# A minibinder on the helical face of a Polaribacter PIR Superfamily Protein

The binder covers a largely helical surface of its target, a PIR Superfamily Protein from Polaribacter, where aromatic and aliphatic side chains lie among charged ones. It has 65 residues and lays two helices across this face. Every structure and effect described here comes from computer prediction, with nothing measured.

Target sequence (possibly one domain of the protein): MNNSNNINKSASDTQITEKINLEELDLWISFLNSFSDEYTNLVTKASNSANKEELKNQLLNTFKNNETILNDIVNYKRATHNFIECIDLECDSFYRDTYTKIKKAYRLHFQECNLLNKKVFFRVS

Starting binder: SEKEEKEKIVEEISKALLELQDEAQELIRQGARSDLSDEAKEKIRAIIEAIKREMQSDFSLISSL

Computed backbone of the complex, before any changes:
Amino acid sequence: MNNSNNINKSASDTQITEKINLEELDLWISFLNSFSDEYTNLVTKASNSANKEELKNQLLNTFKNNETILNDIVNYKRATHNFIECIDLECDSFYRDTYTKIKKAYRLHFQECNLLNKKVFFRVS
Amino acid sequence: SEKEEKEKIVEEISKALLELQDEAQELIRQGARSDLSDEAKEKIRAIIEAIKREMQSDFSLISSL
């Protein structure tokens, strides 16, 4: 009876990658919480602006996206934590594709948050 | 002027946030090495946590300007 562990050379590489991904998600959670905590202060700053209606709308949409990404991360971590083992390639592909989708959304969101931080202060010139 | 100084500060903080995120991501990758001592892993972890706190503080500074 063969009990080989299906060593694709890289069981430890897969585990290392998963650990890195989970820790990156924790880093992203930290940033997303910072934006969430400061949202009302940013809205207050935008209310003193000549362009306040547009800025407040942009801040609201970005806040909604912030909460969506945060929820997606939490759901991803819960799913991977409760999953005993991925048995097939479709399962592995699903989690890899889900992580990639979250990373793309986070990266665009991070850039938008930085842009809004500037817009709150730089308009009016 | 005061307004120009605030704009410079916000620009510098925004750049720092990007650099801090990139640095933390690299440290996460380095800290996953299996050949690190427990002491080295702990030091890397502490630096990552300090970066997270600095990013939070920087964000709070922007909103308080």
């Amino acid at each position: 009876m063969n009990n080989s562990n299906n060593i694709n050379k890289s069981a430890s590489d897969t585990q290392i990658t998963e650990k890195i991904n989970l820790e990156e998600l924790d880093l992203w959670i930290s940033f997303l919480n910072s934006f969430s905590d400061e949202y009302t202060n940013l809205v207050t700053k935008a209310s003193n602006s000549a362009n306040k209606e547009e800025l407040k709308n942009q801040l609201l949409n970005t806040f909604k996206n912030n909460e969506t990404i945060l929820n997606d991360i939490v759901n991803y971590k819960r799913a991977t934590h409760n999953f005993i083992e991925c048995i097939d390639l479709e399962c592995d592909s699903f989690y890899r594709d889900t992580y990639t989708k979250i990373k793309k959304a986070y990266r665009l969101h991070f850039q938008e948050c930085n842009l809004l931080n500037k817009k709150v202060f730089f308009r009016v010139s | 002027s005061e307004k120009e100084e605030k704009e410079k500060i916000v620009e510098e903080i925004s750049k720092a946030l990007l650099e801090l995120q990139d640095e933390a991501q690299e440290l996460i990758r380095q800290g996953a090495r299996s050949d690190l001592s427990d002491e080295a892993k702990e030091k890397i972890r502490a630096i990552i946590e300090a970066i997270k706190r600095e990013m939070q503080s920087d964000f709070s500074l922007i909103s308080s300007l």

Each round mutates the reference, meaning the best binder so far, and is judged against it.

## Helix 2 and its partner helix

Q: Round 1 makes p.Gln56Arg in helix 2. What happens?

A: Predicted binding is reduced. Gln56 only grazes target Ser34 and Asp37, whereas arginine lies against target Glu38. The binder shifts, and helix 1 loses both its salt bridge to target Lys118 and contacts with target Phe121 and Phe122. Those distant losses may outweigh the local gain.

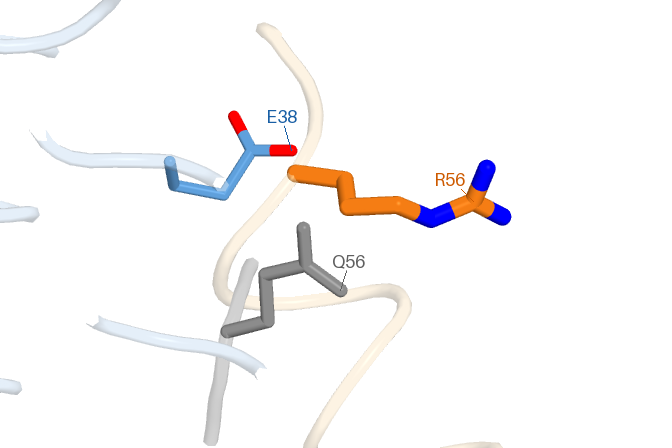
Close-up of p.Gln56Arg near target Glu38, with the old binder laid onto the new pose, the old side chain gray, the new one orange and the target blue. Each close-up shows one of several predicted models, with close polar atoms joined by dashes; some don't hold up in repeat predictions, and the text doesn't count them.

Q: How does p.Glu7Ile/p.Gln56Arg/p.Ser60Ala, spanning both helices, fare in round 2?

A: It outperforms in silico and becomes the reference. Ile7 keeps the contact with target Phe122, and a hydrocarbon plausibly suits that ring better than a carboxylate. Arg56 and Ala60 only brush the target, and binder Glu11 loses its salt bridge. Since arginine alone underperformed, one or both companions probably matter, but neither is tested separately.

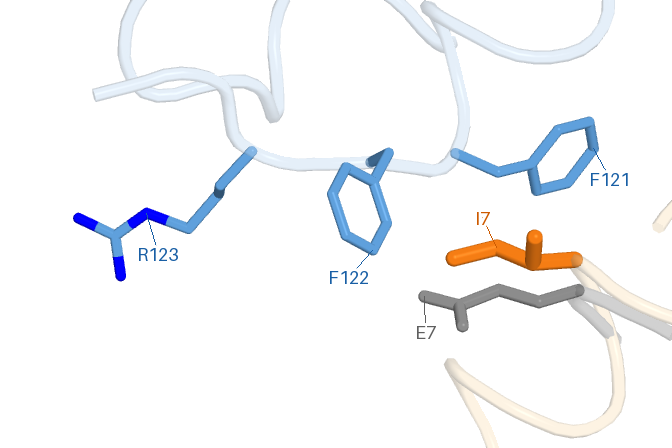
The p.Glu7Ile site with target Phe121, Phe122 and Arg123.

Q: Round 3 combines p.Gln21Glu/p.Ala60Lys/p.Ser64Pro. What is the result?

A: Predicted affinity is much lower, and the binder cannot be placed reliably. Gln21 in the reference hydrogen-bonds to target Tyr106 and rests against target Phe110, while Ala60 and Ser64 are peripheral. A charge among aromatic rings could be costly, as could proline at the end of helix 2, but their effects cannot be separated.

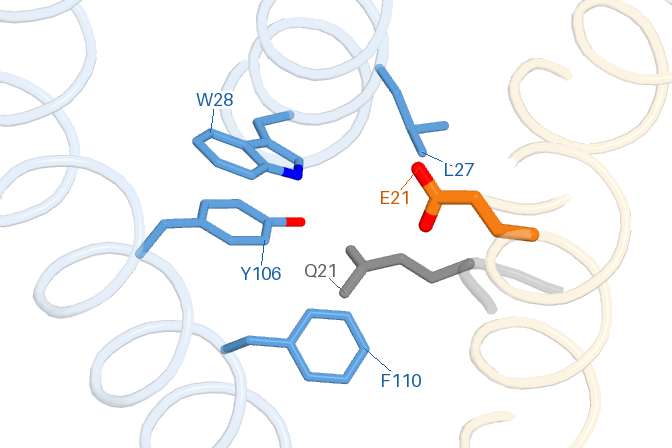
The p.Gln21Glu variant laid onto the earlier pose, with target Leu27, Trp28, Tyr106 and Phe110.

## The hydrophobic faces of both helices

Q: What does p.Phe59Val, in helix 2, do in round 4?

A: The variant is predicted to bind far more weakly. Phe59 nestles among target Phe31, Ser34, Phe35 and Glu38. Valine leaves that site as the binder shifts, and only skims target Lys118 and Phe122. It is probably too small to replace the ring.

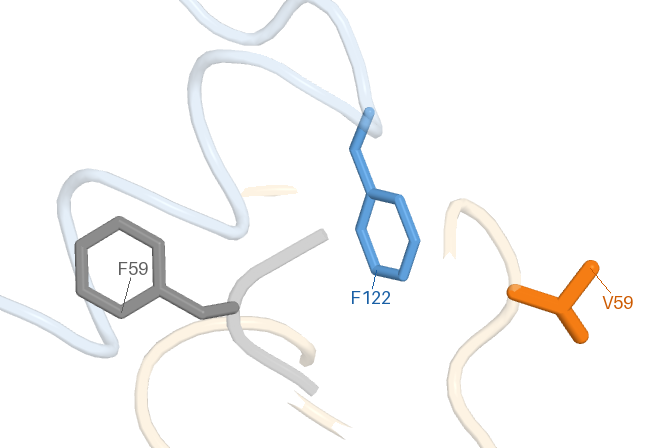
The p.Phe59Val site and target Phe122, with the old binder laid onto the new pose.

Q: Round 5 moves one turn along, to p.Ile62Ser. How does it compare?

A: It underperforms badly in silico, with no dependable bound arrangement. Ile62 sits against target Asn117, near target Phe121. Small, polar serine presumably removes nonpolar bulk that supports this end of the interface.

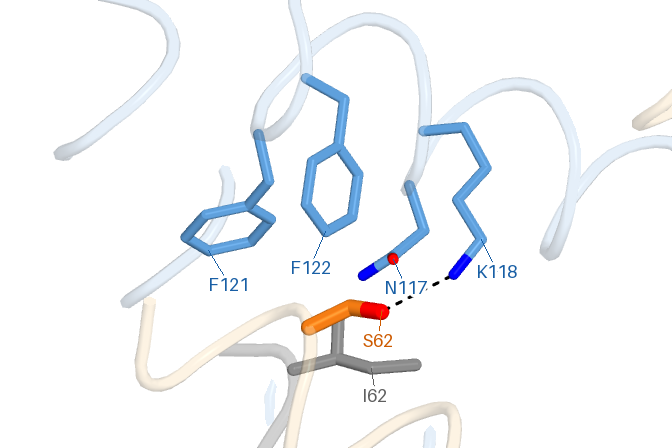
The p.Ile62Ser site with target Asn117, Lys118, Phe121 and Phe122.

Q: And p.Ile28Met, in helix 1, in round 6?

A: This is expected to hurt greatly, and the binder's position becomes uncertain. Ile28 fits against target Ile20, Glu23, Glu24 and Leu27. Methionine is also hydrophobic, so isoleucine's compact, branched shape may be what counts.

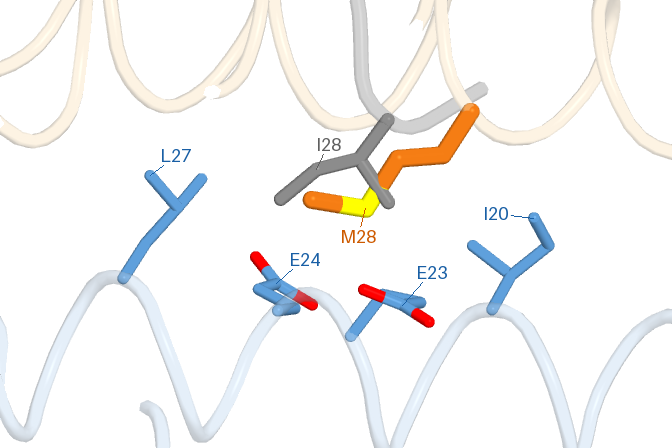
The p.Ile28Met site with target Ile20, Glu23, Glu24 and Leu27.

Q: Round 7 tries p.Gln21Met in helix 1. What follows?

A: Predicted binding is sharply reduced, and no trustworthy pose emerges. Methionine could in principle match glutamine's contact with target Phe110, but it is a poor hydrogen-bonding partner for target Tyr106. This suggests the site needs a polar group despite its aromatic surroundings.

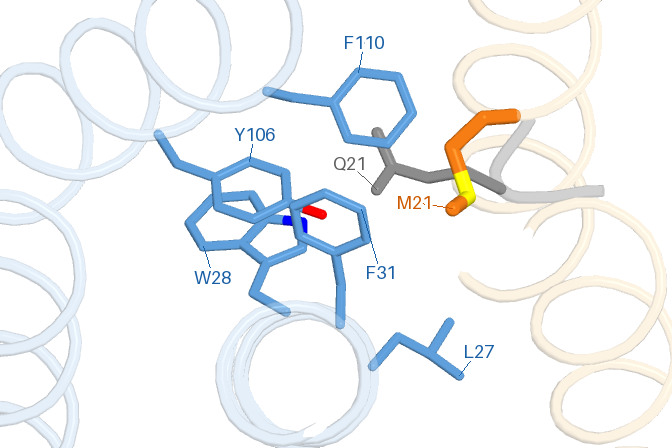
The p.Gln21Met site with target Leu27, Trp28, Phe31, Tyr106 and Phe110.

## The end of helix 2 and the middle of helix 1

Q: What is the effect of p.Ser64Asn in round 8?

A: Predicted binding is essentially unchanged, so the reference stays. Ser64 hardly reaches target Lys45, and asparagine adds only glancing contact with target Glu38 and Asn41. This edge position seems to contribute little with either small polar residue.

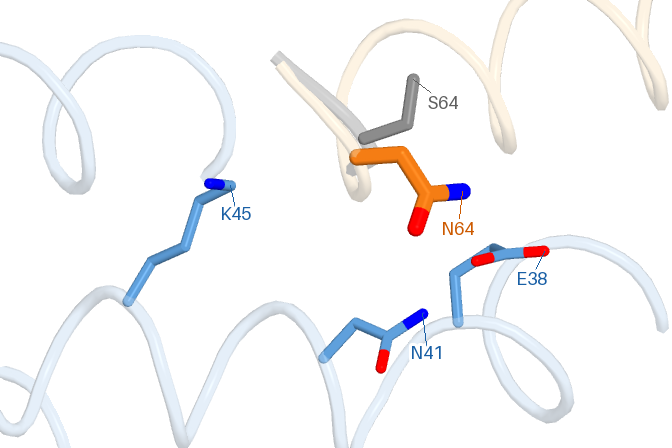
The p.Ser64Asn site with target Glu38, Asn41 and Lys45.

Q: Round 9 brings p.Gln21His. How does it do?

A: Predicted affinity is higher, and the mutation is carried forward. Histidine keeps the hydrogen bond to target Tyr106 and the contact with target Phe110, and also reaches target Leu27. Its flat, polar ring plausibly supplies both packing and hydrogen bonding. Contacts also rearrange elsewhere, with binder Phe59 now meeting target Asn117.

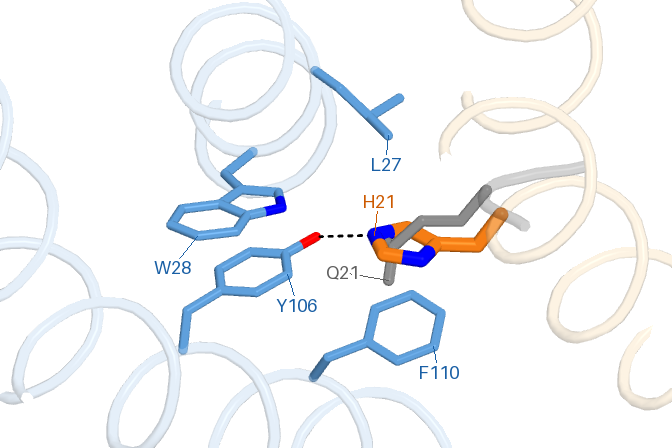
The p.Gln21His site with target Leu27, Trp28, Tyr106 and Phe110.

## Helix 2 and the tail

Q: What comes of p.Phe59Lys in round 10?

A: Binding is predicted to be much weaker. The reference's Phe59 spans from target Phe31 and Phe35 to target Cys113 and Asn117. Lysine holds no lasting contact, and the binder moves. A flexible, charged chain seems a poor substitute for a ring in this partly aromatic pocket.

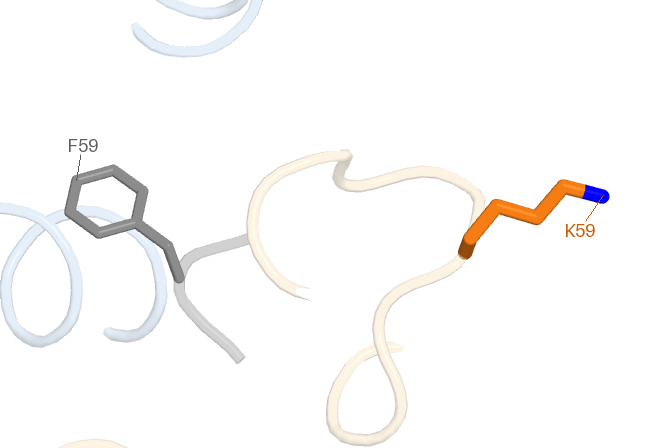
The p.Phe59Lys site, with the old binder laid onto the new pose and no target residue close enough to draw.

Q: Round 11 changes the binder's terminal residue with p.Leu65Lys. What happens?

A: Predicted affinity falls steeply, and the model finds no convincing placement. Leu65 leans on target Phe121, while its backbone hydrogen-bonds to target Lys45. Lysine could keep that backbone bond, so the likelier problems are lost hydrophobic packing and a positive charge near target Lys45.

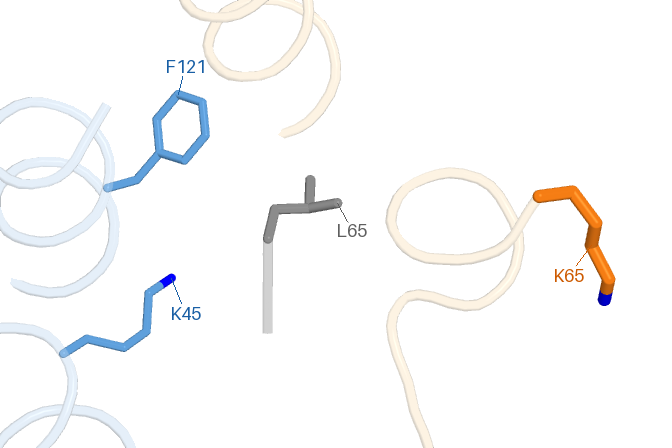
The p.Leu65Lys variant laid onto the earlier pose, with target Lys45 and Phe121.

Q: How does p.Arg56Trp, in helix 2, perform in round 12?

A: It underperforms by a wide margin in silico. In the current reference, Arg56 forms a salt bridge with target Asp37. Tryptophan instead hydrogen-bonds to target Ser34 and presses against target Phe35, Glu38 and Asn117. It may be competing for binder Phe59's pocket: the pose shifts, and binder His21 loses target Leu27.

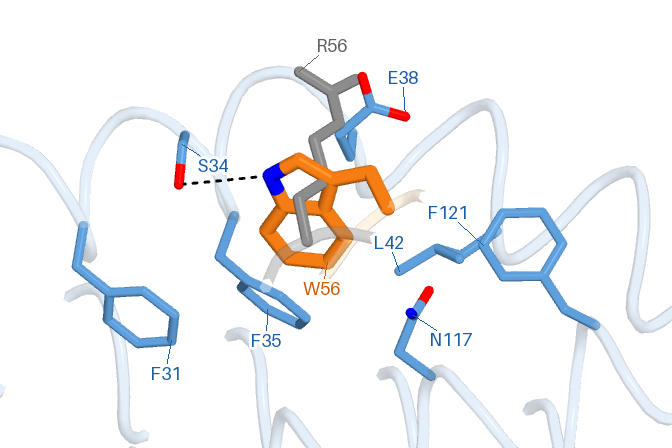
The p.Arg56Trp site with target Ser34, Phe35, Glu38 and Asn117, the old binder laid onto the new pose.

## Along helix 1 and across to helix 2

Q: Round 13 makes p.Gln25Leu in helix 1. What is the outcome?

A: The binder is predicted to bind more tightly and becomes the new reference. Gln25 hydrogen-bonds to target Trp28, and leucine trades that bond for packing against target Glu24 and Leu27. This probably extends the hydrophobic patch formed by binder Ala24 and Ile28.

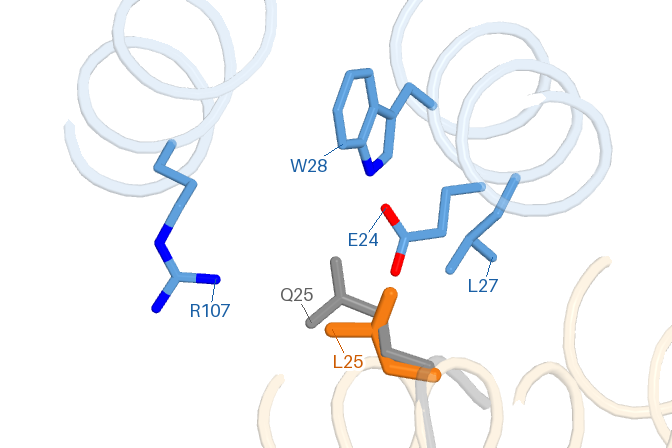
The p.Gln25Leu site with target Glu24, Leu27, Trp28 and Arg107.

Q: What about p.Ser14Asp/p.Leu18Thr/p.Arg56Leu in round 14?

A: Together they are expected to hurt substantially. Position 14 leaves target Lys118 and hydrogen-bonds to target Asn117. Thr18 keeps leucine's contact with target Phe110 and adds a hydrogen bond to target Asn114. Leu56 rests on target Ser34, giving up the salt bridge, and binder Phe59 loses target Cys113 and Asn117. The new hydrogen bonds apparently do not compensate, though no single mutation can be blamed.

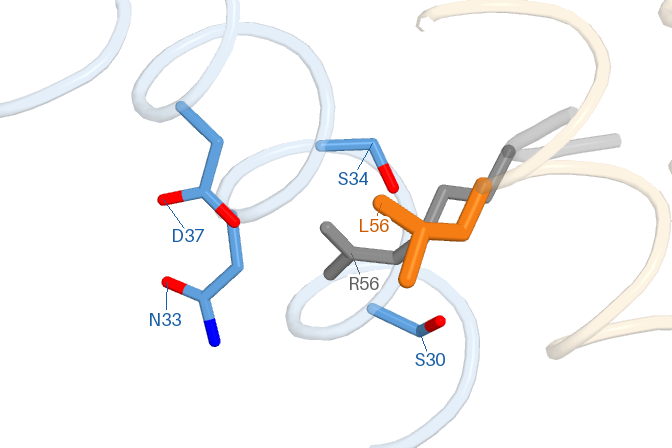
The p.Arg56Leu site with target Ser30, Asn33, Ser34 and Asp37.

Q: Round 15 tests p.Leu25Phe. How does it compare?

A: Predicted binding is greatly reduced. Phenylalanine keeps leucine's partners and also reaches target Ile20 and Glu23, but the binder shifts, and its Lys6, Ile7 and Val10 all lose target Phe121. The ring may be too bulky to let both ends of helix 1 settle.

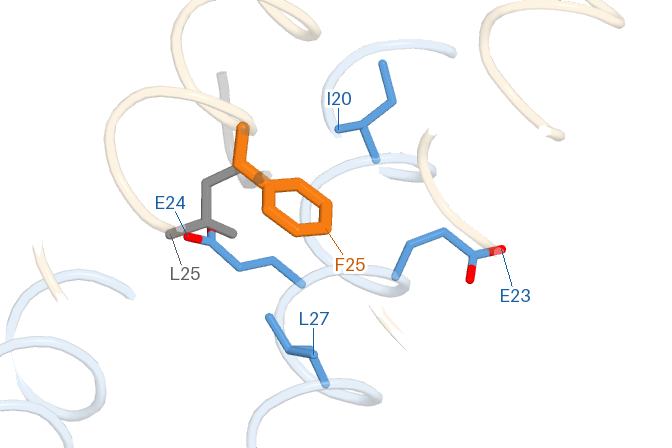
The p.Leu25Phe site with target Ile20, Glu23, Glu24 and Leu27, the old binder laid onto the new pose.

## The C-terminal stretch

Q: What does p.Phe59Thr do in round 16?

A: Predicted affinity is far lower, with no credible pose. Threonine is short and polar, and probably cannot fill the space beside target Phe31 and Phe35. Together with valine and lysine, it points to a need for a large hydrophobic ring.

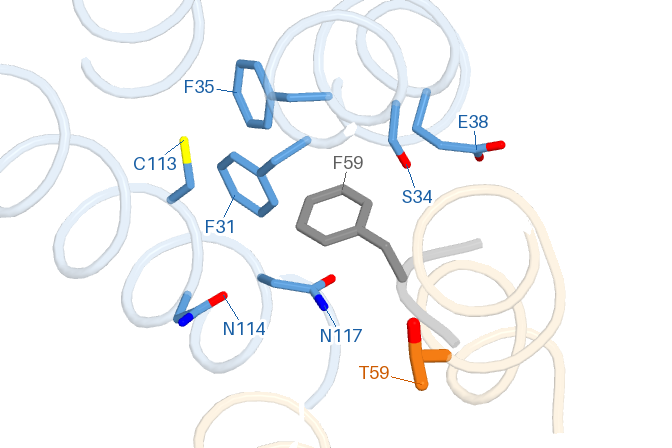
The p.Phe59Thr site with target Phe31, Phe35, Cys113 and Asn117.

Q: How does p.Arg56Tyr fare in round 17?

A: It is predicted to bind much more weakly. Tyrosine gives up the salt bridge to target Asp37, hydrogen-bonds to the backbone of target Phe35 and reaches target Leu42 and Asn117. The pose shifts, and binder Ile7 loses target Phe121 and Phe122. As with tryptophan, a ring here seems to gain local contact at the expense of the overall fit.

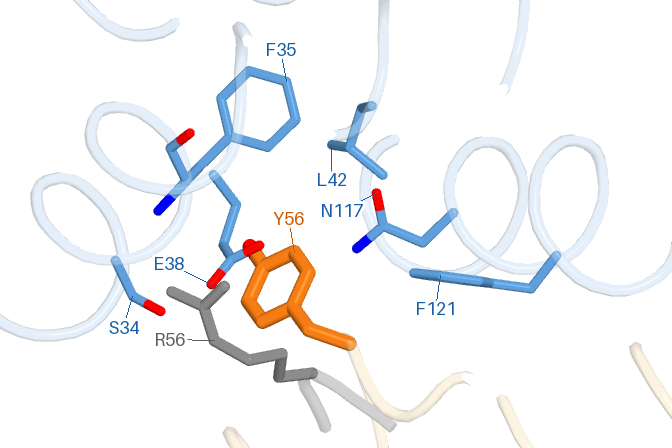
The p.Arg56Tyr site with target Ser34, Phe35, Leu42 and Asn117, the old binder laid onto the new pose.

Q: Round 18 introduces p.Leu65Asn. What is the effect?

A: This is expected to hurt severely, and the binding mode is left unresolved. Leu65 covers target Phe121, a job that polar asparagine suits poorly. Because a neutral replacement underperforms just as lysine does, lost hydrophobic contact is the simplest explanation for both.

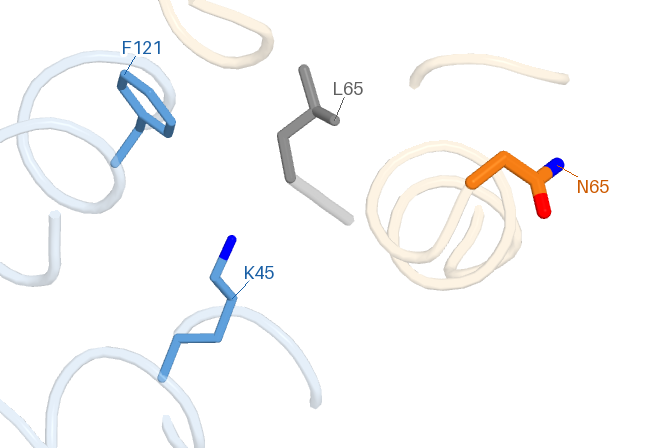
The p.Leu65Asn variant laid onto the earlier pose, with target Lys45 and Phe121.

## What this target wants

The best design, from round 13, carries p.Glu7Ile/p.Gln21His/p.Gln25Leu/p.Gln56Arg/p.Ser60Ala. Its interface is modelled with confidence, and it is predicted to bind far more tightly than the starting binder.

Final binder: SEKEEKIKIVEEISKALLELHDEALELIRQGARSDLSDEAKEKIRAIIEAIKREMRSDFALISSL

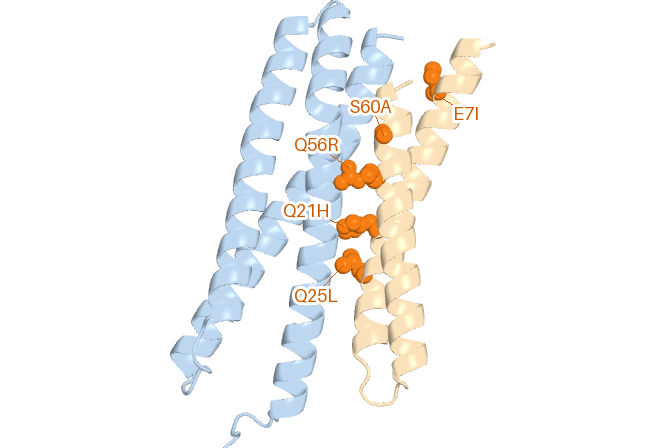
The whole final complex, with the target pale blue, the binder pale orange and the side chains that differ from the start as orange spheres.

The predictions favor well-fitted hydrophobic side chains along both binder helices: phenylalanine at 59 beside target Phe31 and Phe35, leucine at 25 and isoleucine at 28 over target Leu27, isoleucine at 62 against target Asn117, and leucine at 65 on target Phe121. At 21 they favor histidine, which packs while hydrogen-bonding to target Tyr106. Ile7, against target Phe122, and Arg56, paired with target Asp37, fit the final interface, though their benefit is seen only in combination with Ala60. Position 64 accepts serine or asparagine.

The predictions argue against small or charged residues at 59, polar replacements at 62 or 65, methionine at 21 or 28, and aromatic rings at 25 or 56. Extra local contact is no advantage in these models when it pulls helix 1 away from target Phe121.